# Side-chain substitutions in a minibinder against a plasmid stabilization system protein

The target was a bacterial plasmid stabilization system protein.

Target sequence: MLPLSLSRAAVRFLDTLPPRQFRQVARRIIMLMADPRPADAERLRGYEYSRVTVGEYRVIFDIRDDVLCVVAIGERNDDEVYRRLMRR

Starting binder sequence: QKFIKRIRKILRKIYEILAKLFFKIFNKLNRYLDEIEDAISDEGSEDEEEYFEEAARFFRRIVLIFLRIFSAFAELREKLIKAAEEEEDEEEQ

The predicted pose of the binder on its target:
Amino acid sequence: MLPLSLSRAAVRFLDTLPPRQFRQVARRIIMLMADPRPADAERLRGYEYSRVTVGEYRVIFDIRDDVLCVVAIGERNDDEVYRRLMRR
Amino acid sequence: QKFIKRIRKILRKIYEILAKLFFKIFNKLNRYLDEIEDAISDEGSEDEEEYFEEAARFFRRIVLIFLRIFSAFAELREKLIKAAEEEEDEEEQ
Repeated sequence: MLPLSLSRAAVRFLDTLPPRQFRQVARRIIMLMADPRPADAERLRGYEYSRVTVGEYRVIFDIRDDVLCVVAIGERNDDEVYRRLMRR
Repeated sequence: QKFIKRIRKILRKIYEILAKLFFKIFNKLNRYLDEIEDAISDEGSEDEEEYFEEAARFFRRIVLIFLRIFSAFAELREKLIKAAEEEEDEEEQ
């Protein structure tokens, strides 16, 4: 399993979720540690990030130096997640 | 150089064991909580729902602690990689 790095924003968002959605998204992240390039992962055009969809949410991640870096978690249709990544 | 590589190897082994064990336990408990929640939604009393919600909040706290531990391991691994690179540069001088 890859080492996992979670951004503080990702942790805060995850902690806002209702109990069932929290467990679903957390489970997906842990599965990514074991299978970091799943078939349903989508590469973001124009960026080095990938994403997976979990219900109404998306986990945006990258693999750097064999570390799974979860940089953001947000709602599936929320472009603000991408804008935040670009603002630094 | 060899010393830092040995430490990285040991930490990676410890990390893999811990992550694998947590992965198994988390997946089992997560499924059980989902099944219980579905059963309570159909027929649950207020007392059963309150108890389940407290258990789910406790589970969330534990999961968040482990996710932070995993991130701490990733940070330590990065520091060791940087230290190994610095040792190589010094030896070449």

All structures and binding outcomes described here were computed, not measured.

## The binder's second helix and its neighbors

The Arg60→Asn variant, set against the starting sequence, was a weaker predicted binder. Binder Arg60 had formed a salt bridge with target Asp15 and hydrogen bonds to the backbone of target Asp15 and Leu17. Asparagine still touched target Phe22 but bonded to the backbone of target Pro19 instead. The short, neutral side chain probably could not replace arginine's reach and charge.

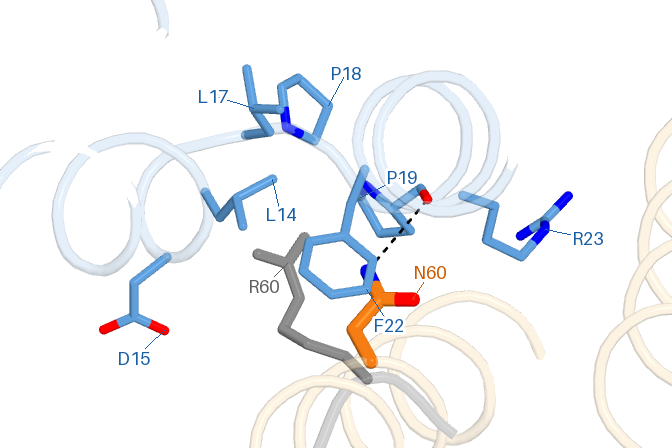
Arg60→Asn near target Asp15, Leu17, Pro19 and Phe22, with the old side chain gray, the new one orange and target residues blue. Throughout, dashed lines are the polar contacts of just the one model drawn; the discussion ignores those that don't recur across predictions.

Once Leu64→Trp + Arg77→Tyr was introduced, predicted binding became weaker. Tryptophan kept leucine's contacts with target Asp15 and Phe22 and also reached target Val11 and Leu14. Tyrosine, however, lost the hydrogen bond from binder Arg77 to the backbone of target Asp65 and found no lasting partner. Either substitution could have been responsible, but broader contact at position 64 did not make the pair an improvement.

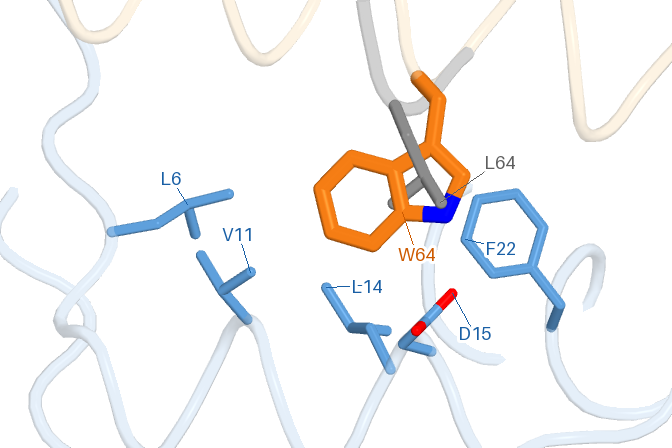
Leu64→Trp among target Leu6, Val11, Leu14, Asp15 and Phe22.

Phe22→Asn + Ala74→Leu, applied to the starting binder, yielded a far looser predicted binder. Binder Phe22, in the first helix, had rested against target Ile30, and binder Ala74, in the second, against target Ser5. The variant could not be placed reliably on the target, so its contacts were unknown. Losing a hydrophobic ring and crowding a small site were both plausible causes.

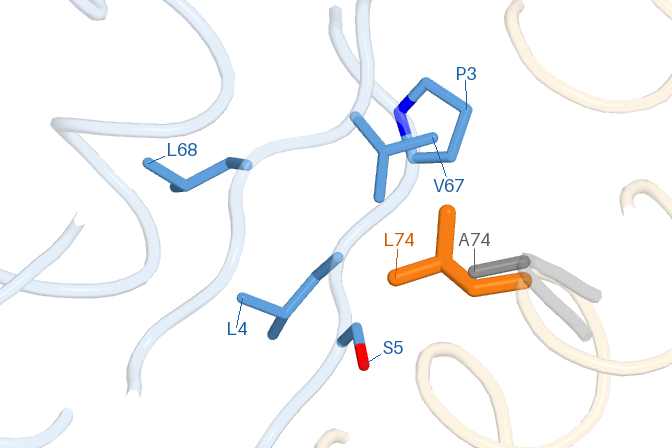
Ala74→Leu, with the variant overlaid on the starting pose, near target Leu4, Ser5 and Val67.

## The hydrophobic surface around target Ile30, and its rim

Phe23→Pro + Phe26→Ile made the binder bind about the same in the prediction. Proline kept the contact with target Met1 and exchanged target Ile30 for Met33. Isoleucine held on to target Ile30 but gave up the ring's contacts with target Ala26 and Arg27. The binder also shifted, bringing its Ala19 against target Pro3 and its Leu67 against target Val11, which may have offset the losses. The pair was not kept.

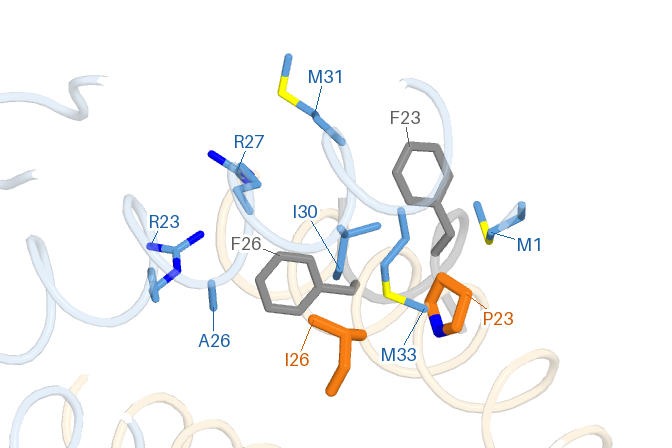
Phe23→Pro + Phe26→Ile beside target Met1, Ala26, Arg27, Ile30 and Met33.

Within the binder, the Leu67→Trp change increased predicted affinity. Leucine, in the second helix, had touched only target Leu6. Tryptophan reached target Leu4, Leu6, Leu14, Ala26, Ile29 and Ile30, spanning nonpolar side chains from both strand and helices. The large ring probably filled a hydrophobic hollow that leucine had left partly empty, shielding it from water. This variant became the parent sequence, the basis for further substitutions.

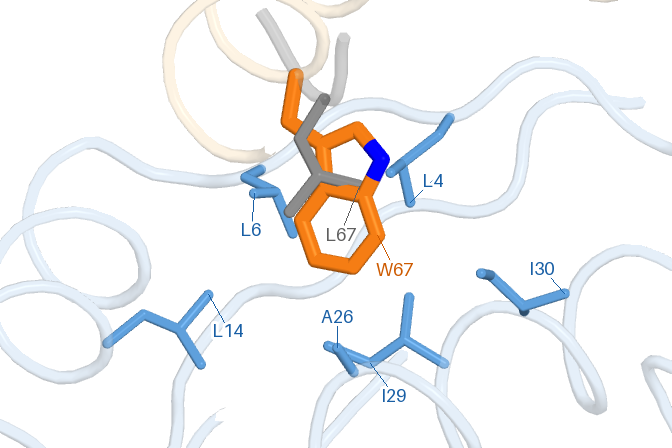
Leu67→Trp among target Leu4, Leu6, Leu14, Ala26, Ile29 and Ile30.

The Arg60→Lys + Ala74→Ile variant, set against the parent sequence, was a stronger predicted binder. Lysine lost the salt bridge with target Asp15 but, unlike asparagine earlier, preserved the hydrogen bonds to the backbone of target Asp15 and Leu17. Binder Ala74 had only grazed the target's strands, whereas isoleucine settled against target Ser5 and Val67. Fuller packing there was a plausible source of the gain, although neither substitution was tested alone. Both joined Trp67 in the parent sequence.

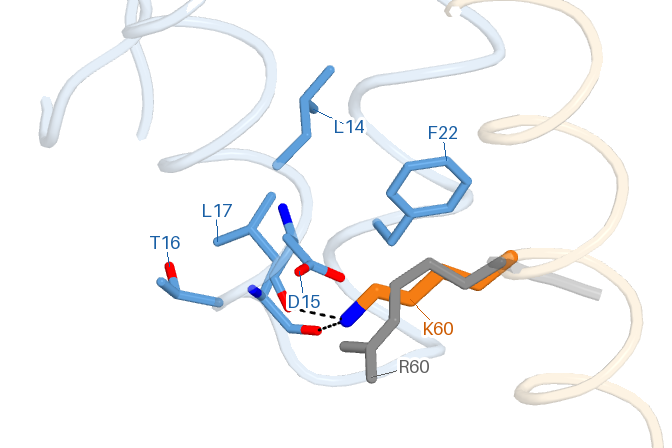
Arg60→Lys beside target Asp15, Leu17 and Phe22.

Once Trp67→Phe was introduced, modelled binding became neither tighter nor weaker. Phenylalanine touched the same nonpolar target residues as tryptophan, from Leu4 and Leu6 across to Ile29 and Ile30. Together with the leucine comparison, this suggested that the hollow favored a large aromatic side chain without needing tryptophan in particular. The parent sequence kept Trp67.

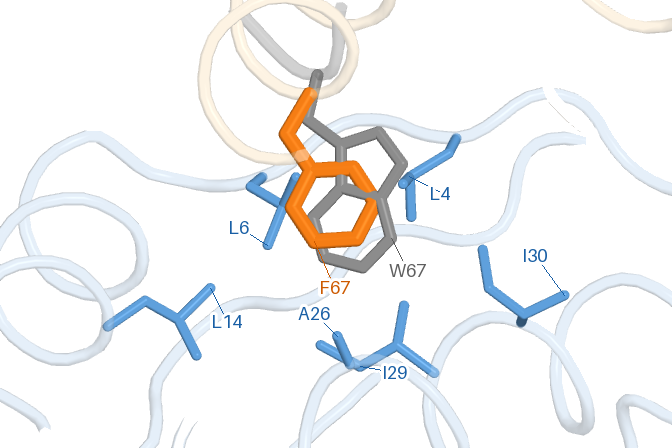
Trp67→Phe surrounded by target Leu4, Leu6, Leu14, Ala26, Ile29 and Ile30.

## Target Arg23 and Arg27, and the strand backbone

Asn30→His + Phe70→Leu, applied to the parent sequence, yielded a far looser binder in the prediction. Binder Asn30 had hydrogen-bonded to target Arg23 through both its side chain and its backbone while leaning on target Arg27. Histidine bonded to Arg27 instead, and binder Asp34 lost its salt bridge with that arginine. Binder position 70 only brushed target Leu4 with either side chain. The contacts pointed toward position 30, but an effect of Phe70→Leu could not be excluded.

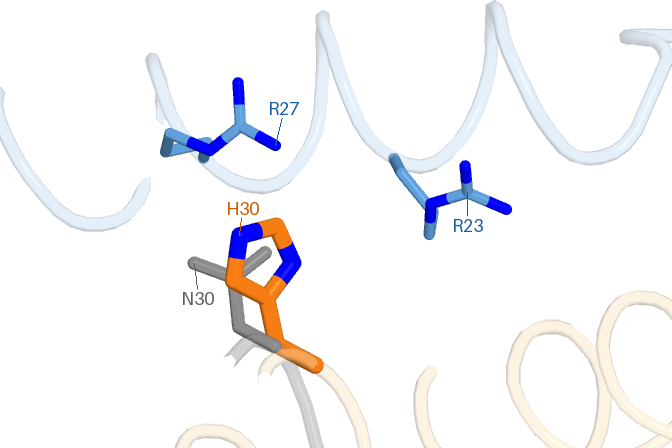
Asn30→His beside target Arg23 and Arg27.

Ser71→Thr made no real difference to how well the binder was predicted to bind. Both residues hydrogen-bonded to the backbone of target Leu6. Threonine retained a hydroxyl group to meet the strand, and its extra methyl group was apparently accommodated without benefit. Ser71 stayed in the parent sequence.

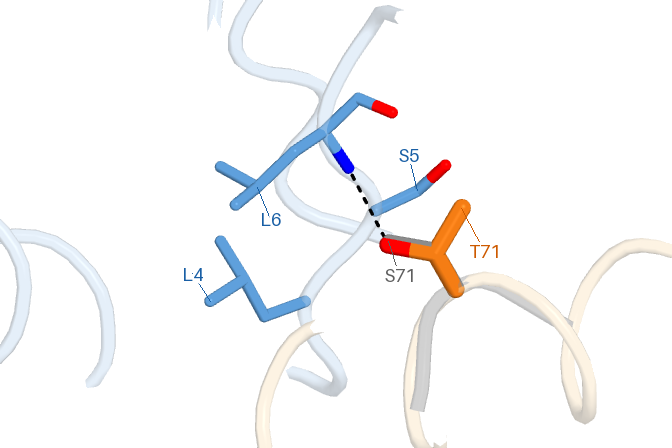
Ser71→Thr alongside target Leu4, Ser5 and Leu6.

Within the binder, the Leu33→Tyr change greatly decreased predicted affinity. Tyrosine lay against target Arg23, as leucine had, but other contacts suffered. Binder Asn30 lost its backbone hydrogen bond to that arginine, binder Phe22 left target Ile30, and binder Glu49 lost its salt bridge with target Arg20. The bulkier ring may have nudged the binder out of its close fit.

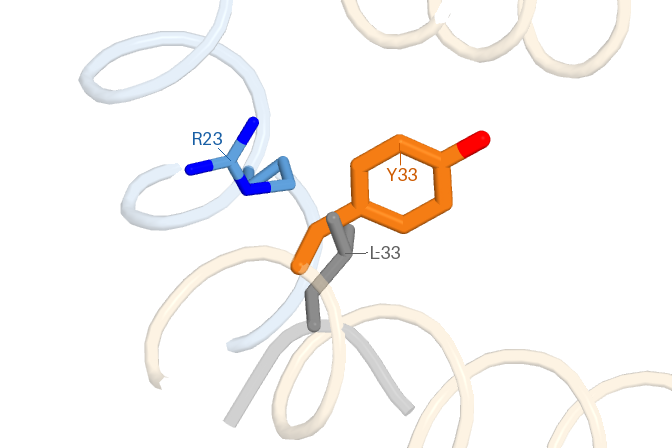
Leu33→Tyr next to target Arg23.

The Asn30→Leu variant, set against the parent sequence, was a far weaker predicted binder. Leucine touched target Arg23, Ala26 and Arg27 but made none of asparagine's hydrogen bonds. Along the same helix, binder Phe22 and Phe26 both lost contact with target Ile30. Because leucine and asparagine are similar in size, the result suggested that removing the polar group without adequate compensation had disturbed how this helix sat.

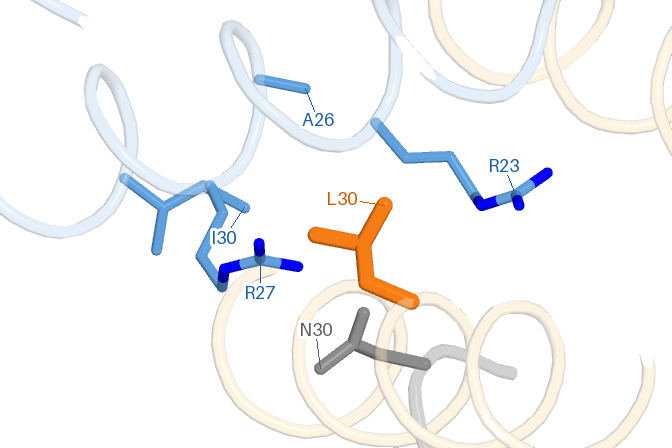
Asn30→Leu near target Arg23, Ala26, Arg27 and Ile30.

## The binder's periphery and the patch around target Phe22

Once Glu16→Gln was introduced, the binder became neither tighter nor weaker in the prediction. Neither side chain at this first-helix position made a persistent contact with the target, so removing the negative charge presumably left the interface undisturbed. The substitution was not carried forward.

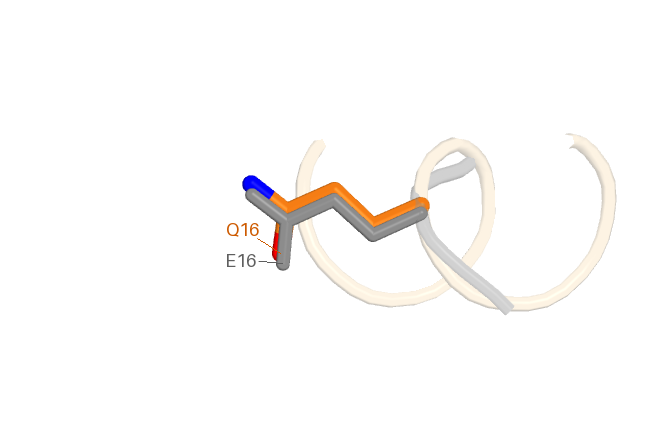
Glu16→Gln, with no target residue close enough to be drawn.

Val63→Thr yielded a binder predicted to be equivalent to the parent sequence. Threonine, branched like valine and close to it in size, maintained the contact with target Phe22. Elsewhere, binder Tyr15 lost its hydrogen bond to the backbone of target Leu4 at no evident cost. Shape seemed to matter more at position 63 than a wholly nonpolar surface, and valine was retained.

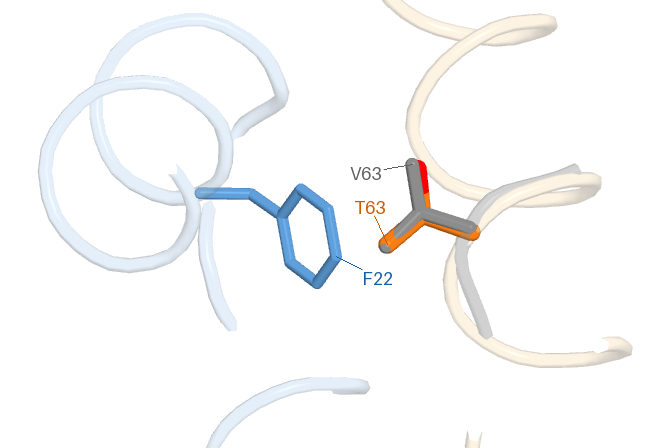
Val63→Thr against target Phe22.

Asn30→Ala + Leu64→Met made the binder bind far worse in the model. Alanine touched target Arg23 and Arg27 without hydrogen-bonding to either. Methionine kept leucine's contacts with target Leu14 and Phe22 while trading target Asp15 for Val11. Binder Phe22 again left target Ile30, and binder Glu49 and Phe52 let go of target Arg20. The resemblance to Asn30→Leu made position 30 a likely contributor, though the two substitutions were not separated.

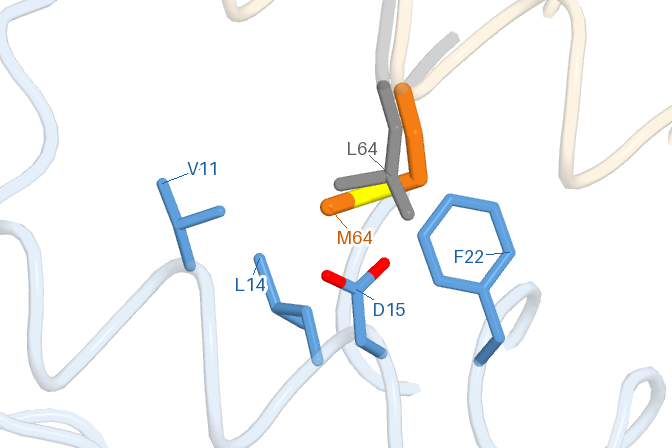
Leu64→Met among target Val11, Leu14, Asp15 and Phe22.

## The interface margins and the binder's first helix

Within the binder, the Phe23→His change did not appreciably alter predicted affinity. Phenylalanine had touched target Met1, Ile30 and Met33, whereas the smaller, more polar histidine reached only Met1. Binder Arg68 meanwhile gained a salt bridge with target Asp15. The lost packing was therefore either of modest value or offset elsewhere. The parent sequence kept Phe23.

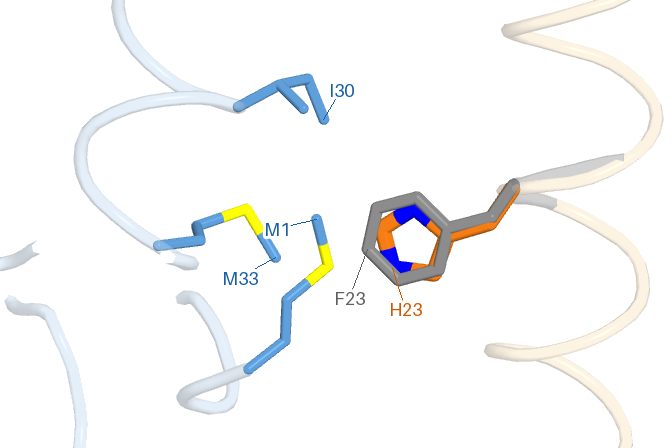
Phe23→His near target Met1, Ile30 and Met33.

The Arg61→Glu + Glu87→Leu variant, set against the parent sequence, was an equivalent predicted binder. Neither of these second-helix positions engaged the target steadily, before or after. That probably explained why reversing one charge and removing another mattered so little, even though binder Arg57 drew away from target Pro19. Neither substitution was kept.

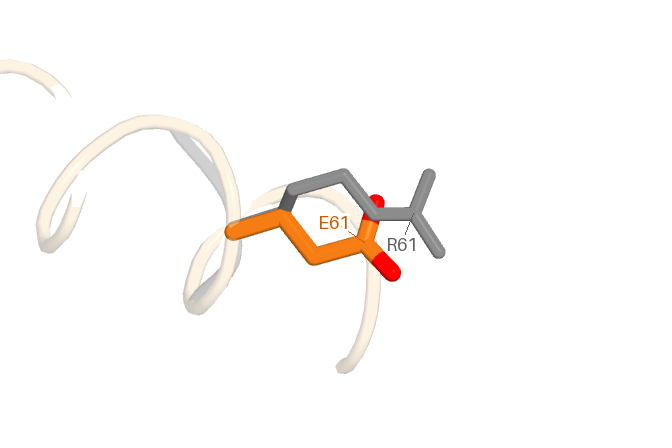
Arg61→Glu, with no target residue near enough to appear.

Once Arg61→Glu + Ser71→Thr was introduced, computed binding became neither tighter nor weaker. Binder position 61 still had no lasting target partner, and threonine preserved serine's hydrogen bond to the backbone of target Leu6. The result agreed with the earlier variants containing these substitutions, and the parent sequence was unchanged.

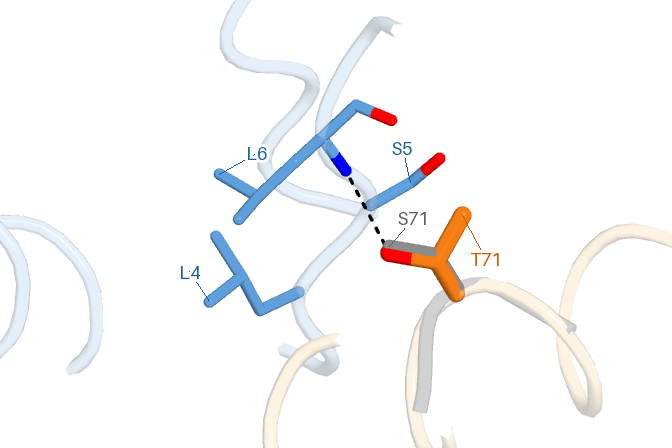
Ser71→Thr beside target Leu4, Ser5 and Leu6.

Asn30→Trp, applied to the parent sequence, yielded a binder of about the same predicted strength. Tryptophan lost asparagine's hydrogen bonds but lay against target Arg23 and Arg27, and binder Phe22 and Phe26 stayed on target Ile30. A broad aromatic ring can interact favorably with arginine's flat, positively charged group, which may have provided compensation that leucine could not. The hydrogen bonds at position 30 were thus replaceable, but Asn30 remained in the parent sequence.

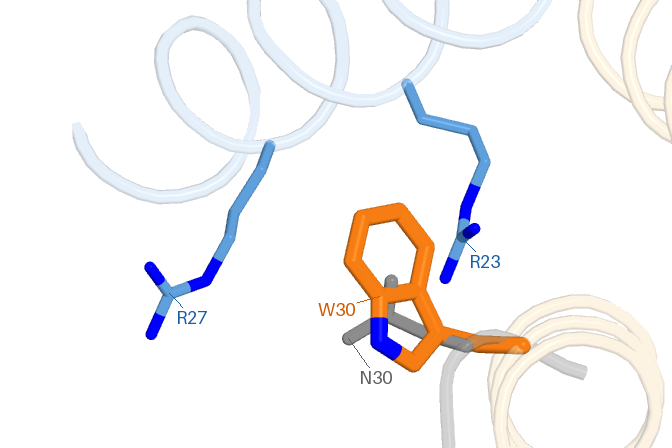
Asn30→Trp beside target Arg23 and Arg27.

Phe23→Pro made the binder bind far worse in the prediction. Proline touched target Met1 but lost target Ile30 and Met33. Histidine had done the same harmlessly, so these contacts alone did not explain the result. This time binder Phe22 also left target Ile30, and binder Asn30 lost its backbone hydrogen bond to target Arg23. Proline, which cannot donate a helical backbone hydrogen bond, may have distorted the first helix. It had been tolerated in the starting sequence alongside Phe26→Ile and a shifted pose, so its cost appeared to depend on context.

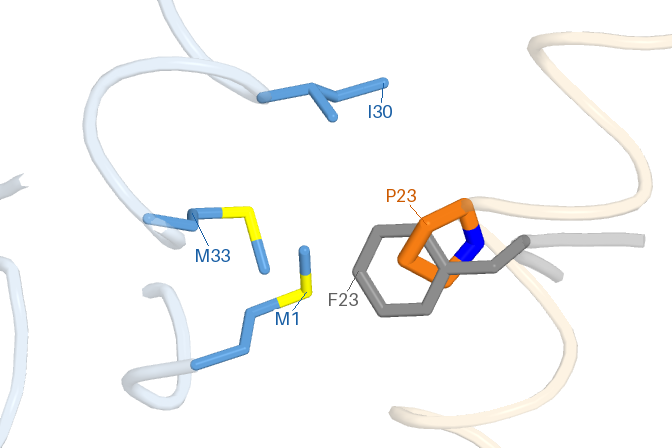
Phe23→Pro near target Met1, Ile30 and Met33.

## The interface as a whole

The best design carried Arg60→Lys + Leu67→Trp + Ala74→Ile. It was predicted to bind far better than the starting sequence, and its interface was modelled with confidence.

Final binder sequence: QKFIKRIRKILRKIYEILAKLFFKIFNKLNRYLDEIEDAISDEGSEDEEEYFEEAARFFKRIVLIFWRIFSAFIELREKLIKAAEEEEDEEEQ

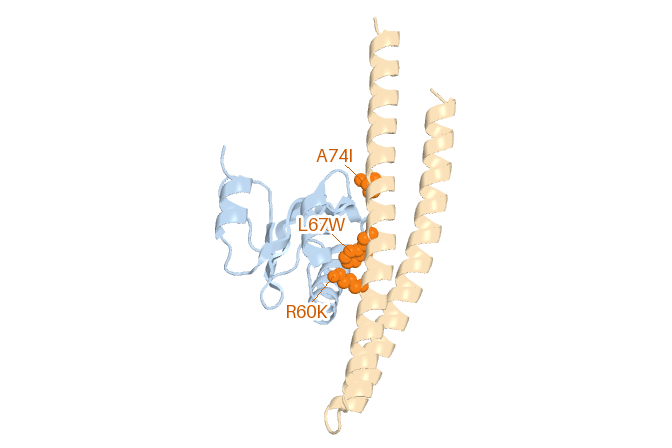
The final complex, with the target pale blue, the binder pale orange and the substituted binder side chains Lys60, Trp67 and Ile74 as orange spheres.

The predictions most clearly favored a large aromatic side chain, tryptophan or phenylalanine, at binder position 67, facing target Leu4, Leu6, Leu14, Ala26, Ile29 and Ile30. At binder position 60 they favored a long, positively charged side chain able to reach the backbone of target Asp15 and Leu17. Isoleucine at position 74, against target Ser5 and Val67, was favored in combination with Lys60. Serine or threonine served at binder position 71 beside the target's strand, and valine or threonine at position 63 against target Phe22.

On the binder's first helix, the favored arrangement placed Phe22 and Phe26 on target Ile30 and Leu33 against target Arg23. Position 30 accepted either hydrogen-bonding asparagine or broad, aromatic tryptophan. Acidic binder residues complemented the target's arginines, with Asp34 and Glu37 meeting target Arg23, and Glu49 and Glu53 of the second helix meeting target Arg20. Substitutions away from the interface offered no predicted gain.

The predictions argued against asparagine at binder position 60, leucine at 30, tyrosine at 33 and, in the final sequence, proline at 23. Histidine and alanine at position 30 were also suspect, though seen only in paired substitutions. Several of the largest predicted losses coincided with binder Phe22 leaving target Ile30, so the predictions favored filling the target's hydrophobic hollow from the second helix while leaving the fit of the first helix undisturbed.